Scientist: The target is a phasin domain-containing protein from Xylophilus, possibly just one domain of it. The site is a largely helical surface mixing hydrophobic and charged side chains, and the binder is a 94-residue minibinder.

Target: MDARNPDEAWVSRQEFLEWKALIDRNNQLQNRAWEQSTALAQRLATQLQATEYAVHAMLQVAPDLESVADSYLTSMDKVADILPEHAAERYRDAFQAMHAMMLAEINRRMVRCRD

Starting binder: NEIDDFLKANGLSDEQIKKAKEIAKESIKALNKIAKENGGKVDEKDAKKVLKKYSDFFKGLSKRQKIAILFMIGAFPEVSIKIIALIVRVIMSS

Backbone model:
């Protein structure tokens, strides 16, 4: 604390209050951004899960699994084209989870179609 | 093994399954190496070069057999969607 001059103390106090206001404002902006990002992530996760259920239901009743498998495999170009260069490796686990679902369902139905 | 049963159900012999797994390992490794050397970039020309020496193996297969092999390749832990998409494009156009 600088006690030599009250005017210097008040200027220093004003600088402190201004600095604190900037930090408080930045924290509020960061909290709002976090809340918006969290809400977006929750909405996307819900939509993704609903989409996965719809795909599973369609696979259960699809009349021509070979054509479905062909279309799925050849449609991967569209997904690969929109990914940033490093995202394909970064999200490898997400691809593998979806692919495992497709493989399991197609395999289950093809095995059941044997006499 | 579930993968082996899946491939057999789709008309592949034990010998074809063994060869397909070897092709998958070598192709994924080669394409990942090319991507590393080029800042993550790999394209259809690269995939054609890597798969050219296996073209006779795939020419002898039905569409159903090719689809089954491609599903198996997609299950390899080292494959990305970009790598499998390139392999699919080359194999299904042959």
């Amino acid at each position: 604390m600088d006690a030599r001059n009250p005017d210097e103390a008040w200027v220093s106090r004003q600088e402190f209050l201004e600095w604190k206001a900037l930090i408080d404002r930045n924290n509020q902006l960061q909290n709002r951004a976090w809340e918006q990002s969290t809400a977006l992530a929750q909405r996307l996760a819900t939509q993704l899960q609903a989409t996965e259920y719809a795909v599973h239901a369609m696979l259960q009743v699809a009349p021509d699994l070979e054509s479905v498998a062909d279309s799925y495999l050849t449609s991967m170009d569209k997904v690969a084209d929109i990914l940033p260069e490093h995202a394909a490796e970064r999200y490898r686990d997400a691809f593998q989870a979806m692919h495992a679902m497709m493989l399991a369902e197609i395999n289950r139905r093809m095995v059941r179609c044997r006499d | 093994n579930e993968i082996d049963d899946f491939l057999k159900a789709n008309g592949l012999s034990d010998e074809q399954i063994k060869k397909a797994k070897e092709i998958a390992k070598e192709s994924i490794k080669a394409l990942n190496k090319i991507a590393k050397e080029n800042g993550g970039k790999v394209d259809e020309k690269d995939a054609k070069k890597v798969l050219k020496k296996y073209s006779d193996f795939f020419k002898g297969l039905s569409k159903r057999q090719k689809i089954a092999i491609l599903f198996m390749i997609g299950a390899f832990p080292e494959v990305s969607i970009k790598i499998i998409a390139l392999i699919v494009r080359v194999i299904m156009s042959s």

Colleague: All the structures and binding effects here are computed, with no experimental measurement behind them. Each mutant is compared with the baseline, the best design so far.

Scientist: What does R64S do to the starting binder?

Colleague: Computed binding goes down. Binder R64, in helix 5, only grazes target E66, yet the serine mutant cannot be placed reliably. Losing a positive charge near that acid may matter, but so faint a contact explains little.

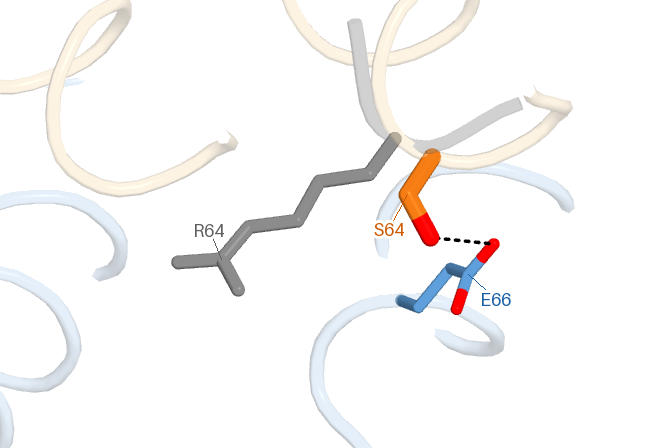
R64S near target E66, with the old side chain gray, the new one orange and target residues blue. Dashes in these pictures mark polar contacts in a single prediction; the text goes by what most predictions agree on, which may be fewer bonds.

Scientist: And A9L+V88K?

Colleague: Computed binding goes up, making this the baseline. In binder helix 1, leucine rests against target R114, which alanine hardly reached. In helix 6, lysine keeps valine's contact with target L73, gives up T74 and forms a salt bridge with D77. Either edit could be responsible.

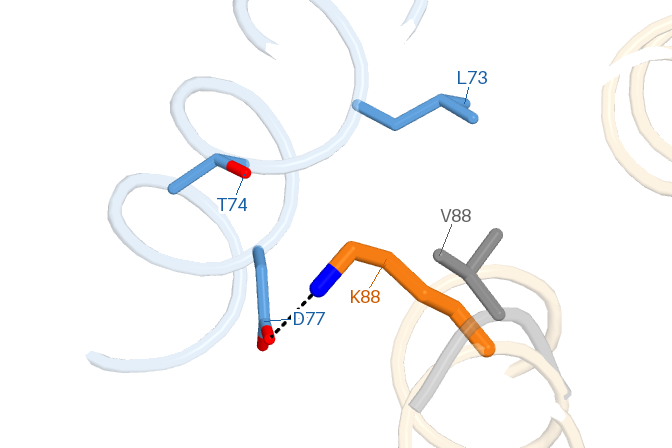
V88K with target L73, T74 and D77.

Scientist: What about F71S?

Colleague: Computed binding drops sharply. Binder F71, in helix 5, nestles among target A69, Y72, L73, H99, M102, L103 and I106, with a backbone hydrogen bond to H99. Small, polar serine presumably leaves that mostly hydrophobic pocket empty, and no dependable pose emerges.

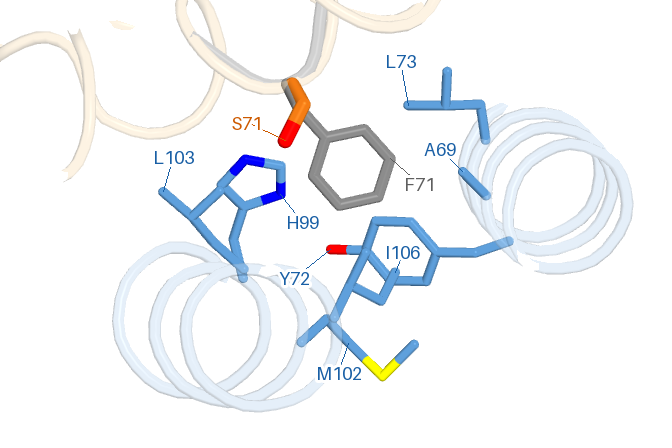
F71S, laid onto the earlier design's pose, with target Y72, L73, H99, M102, L103 and I106.

Scientist: How does F76E+I81A fare?

Colleague: It sends computed binding far down, leaving the complex uncertain. Binder loop residue F76 had a backbone hydrogen bond to target Q96, while I81, in helix 6, lay against target M76, V79, A80 and F95. Both edits remove hydrophobic bulk, so the blame cannot be divided.

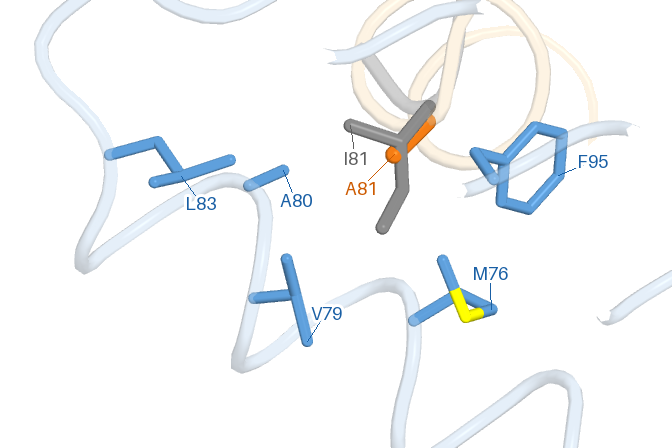
I81A with target M76, V79, A80 and F95.

Scientist: And I84L?

Colleague: Computed binding rises, and L84 joins the baseline. Both side chains touch target F95 from helix 6. The backbone hydrogen bond to target Q96 from binder P77 gives way to one from G74, so leucine's different branching may subtly reseat the binder.

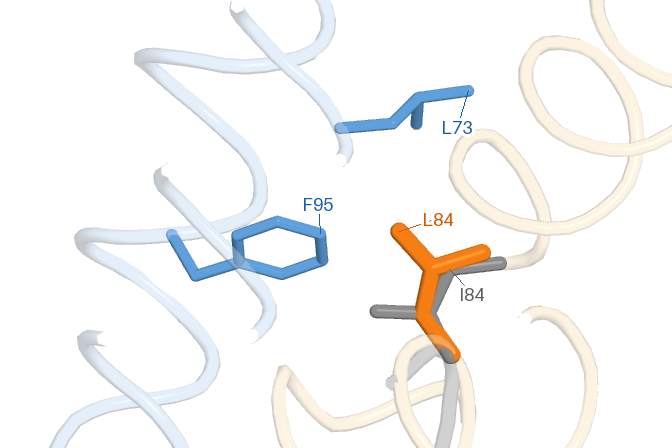
I84L with target L73 and F95.

Scientist: What happens with R64K+S80L?

Colleague: Computed binding goes down a long way. In the baseline, binder R64 leans on target E66 and loop residue S80 on target A88; the mutant has no trustworthy placement. Lysine preserves the charge, and leucine might crowd the loop, but neither edit is isolated.

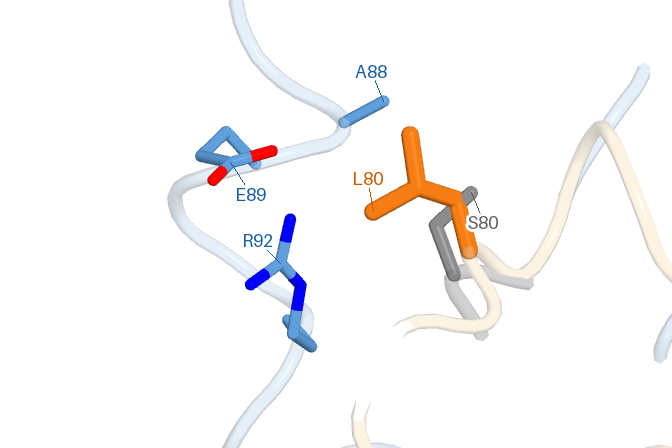
S80L with target A88, E89 and R92.

Scientist: And A75L?

Colleague: Down goes computed binding. Alanine, in binder helix 5, only brushes target Q96, H99 and L103, whereas leucine presses against H99, A100 and L103. The hydrogen bond to Q96 reverts from binder G74 to P77, suggesting that the added bulk disturbs the seating.

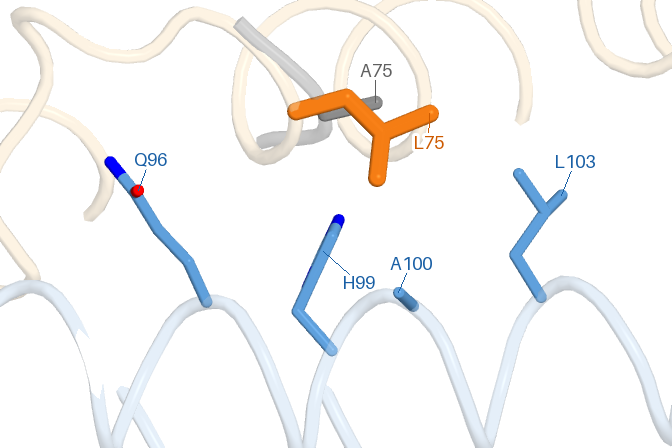
A75L with target Q96, H99, A100 and L103.

Scientist: What does F6M do?

Colleague: It lowers computed binding. Binder F6, in helix 1, covers target L103, N107 and M110. Methionine loses L103, and binder N10 slips off M110. A broad, rigid ring probably covers this patch better than a flexible chain.

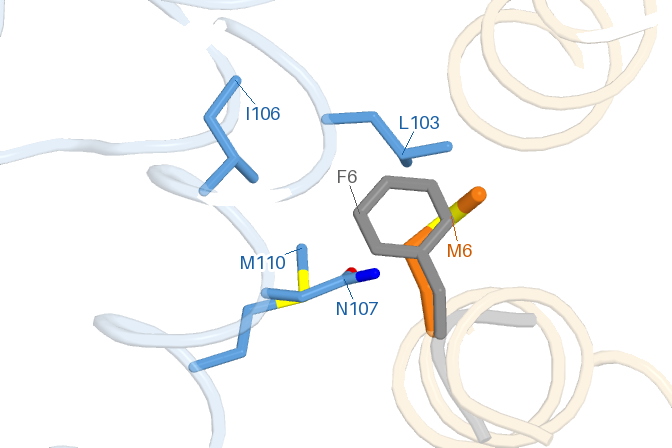
F6M with target L103, N107 and M110.

Scientist: And F71N?

Colleague: Computed binding falls steeply, with no reliable pose. As with serine, a polar side chain seems a poor replacement for the ring between target L73, M102 and I106.

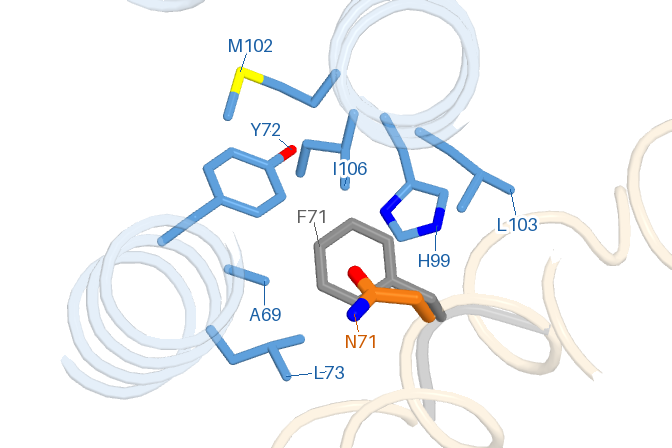
F71N with target Y72, L73, H99, M102, L103 and I106.

Scientist: How about E2Y+P77G?

Colleague: The pair brings computed binding down. Binder E2 scarcely reaches the target, while tyrosine contacts its L103, A104 and N107 and hydrogen bonds to the backbone of L103 and A104. Binder position 77 skims target R92 and Q96 either way. Glycine may loosen the loop enough to outweigh the new contacts.

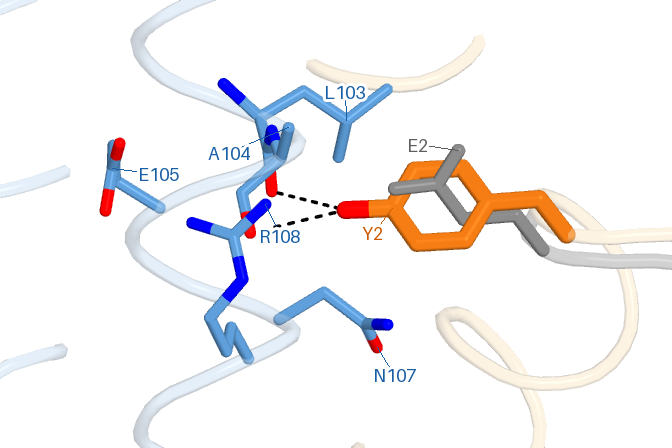
E2Y with target L103, A104 and N107.

Scientist: And P77S alone?

Colleague: Computed binding goes down. Serine, like proline, makes only glancing contact with target R92 and Q96, so the contacts offer no explanation. Proline's rigidity may shape the binder loop, which would also fit the glycine mutant.

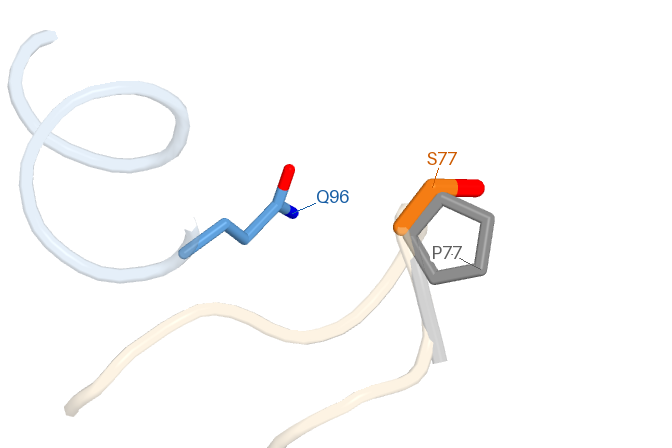
P77S near target Q96.

Scientist: What about K88I?

Colleague: There is a large drop in computed binding. Isoleucine still touches target L73 but loses both the contact and the salt bridge with D77. Together with the earlier move away from valine, this suggests that binder position 88 benefits from a long, positive side chain.

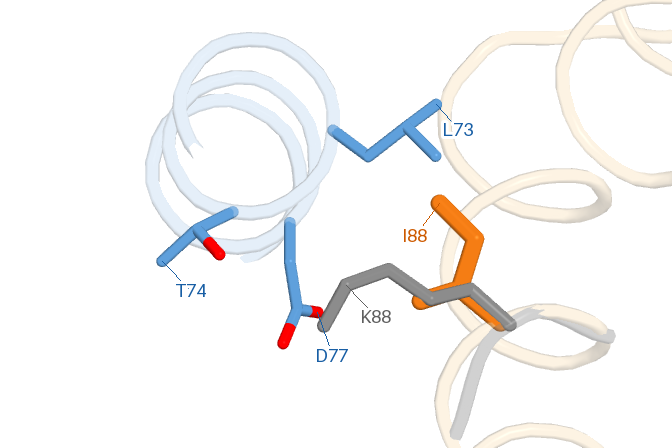
K88I with target L73, T74 and D77.

Scientist: And F6N+G74L?

Colleague: Computed binding plunges, and the pose becomes uncertain. Asparagine removes the binder ring covering target L103, N107 and M110. Leucine adds bulk at the end of binder helix 5, where glycine's backbone hydrogen bonds to target Q96. Either could be costly.

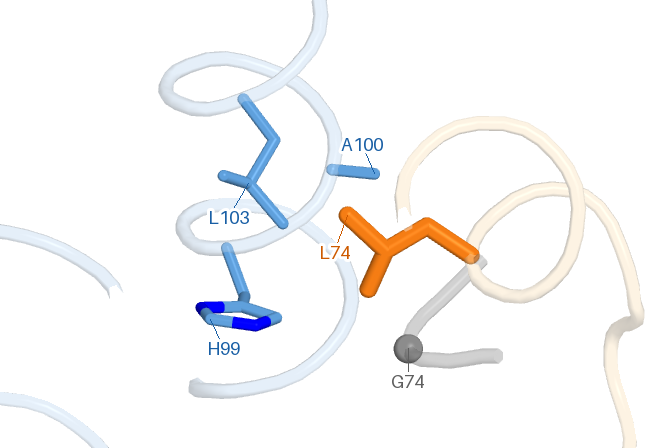
G74L with target H99, A100 and L103.

Scientist: What comes of L9F+N10D?

Colleague: Computed binding goes down. Binder position 9 trades target R114 for L65 and M110, while aspartate loses asparagine's hold on M110. Binder F6 also shifts from target N107 to I106. Helix 1 seems to settle differently, though either edit could cause that.

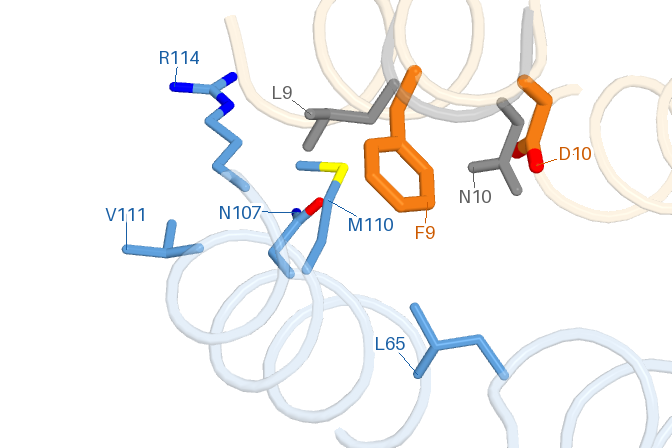
L9F+N10D with target L65, M110 and R114.

Scientist: And I87F?

Colleague: Computed binding goes up, so the baseline takes on F87. Neither side chain at this helix 6 position makes lasting contact with the target. The ring might improve the binder's own packing, but the contacts do not show why it helps.

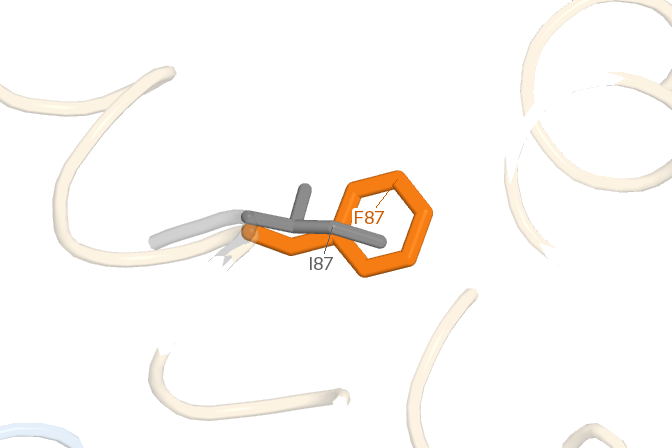
I87F, with no target residue close enough to draw.

Scientist: How does F71I+K82I do?

Colleague: Computed binding declines. Binder I71 keeps target A69, Y72, L73 and H99 but misses M102, L103 and I106, apparently filling only part of the pocket. In helix 6, binder I82 retains target A88 but loses lysine's contact with A80, its hydrogen bond to the L83 backbone and its salt bridge with E85. Both losses could contribute.

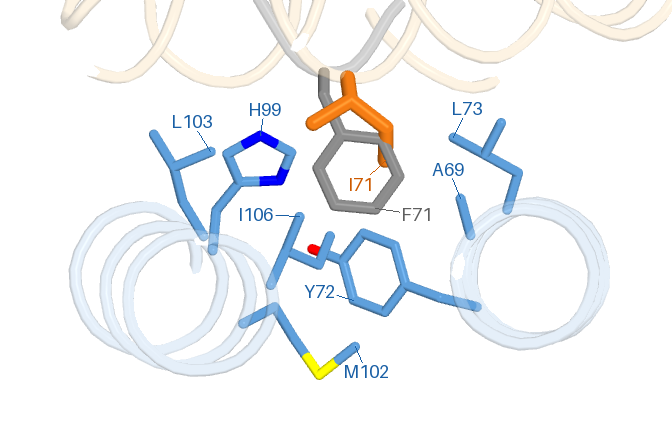
F71I with target Y72, L73, H99, M102, L103 and I106.

Scientist: And E78A+I81V?

Colleague: Computed binding is essentially unchanged, so the baseline stays. Binder loop position 78 hardly meets target R92 with either side chain. Valine keeps isoleucine's contacts with target M76, V79, A80 and F95, so a somewhat smaller hydrophobe seems tolerable, at least in this pairing.

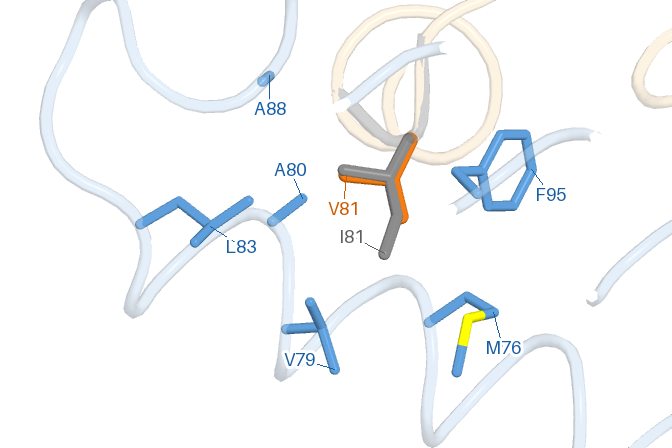
I81V with target M76, V79, A80 and F95.

Scientist: Which design comes out best overall?

Colleague: The one carrying A9L+I84L+I87F+V88K. Its computed binding is far above that of the starting binder, and its interface is predicted with confidence.

Final binder: NEIDDFLKLNGLSDEQIKKAKEIAKESIKALNKIAKENGGKVDEKDAKKVLKKYSDFFKGLSKRQKIAILFMIGAFPEVSIKILALFKRVIMSS

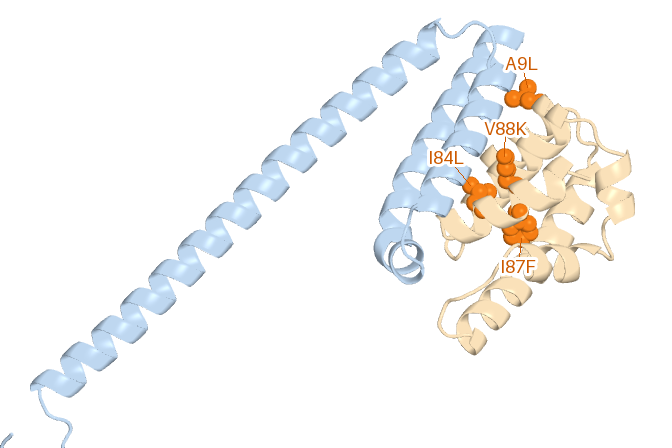
The final complex, with the target pale blue, the binder pale orange and side chains that differ from the start as orange spheres.

Scientist: So what does this target want from a binder?

Colleague: The predictions favor hydrophobic anchors bordered by complementary charges. Binder F71 fills the pocket between target L73, M102 and I106, and F6 covers target L103 and N107; both appear to need their rings. Isoleucine or valine at binder position 81 and leucine at 84 suit the patch around target F95. At the edges, binder K88 pairs with target D77 and K82 with target E85, while R64 sits beside target E66 and L9 beside target R114.

They also favor the binder's F87, away from the interface, and its P77, with small residues kept at 74 and 75 near target Q96, though only 75 is changed alone. Avoid polar residues at binder position 71, a purely hydrophobic one at 88, and bulk added merely to gain contacts.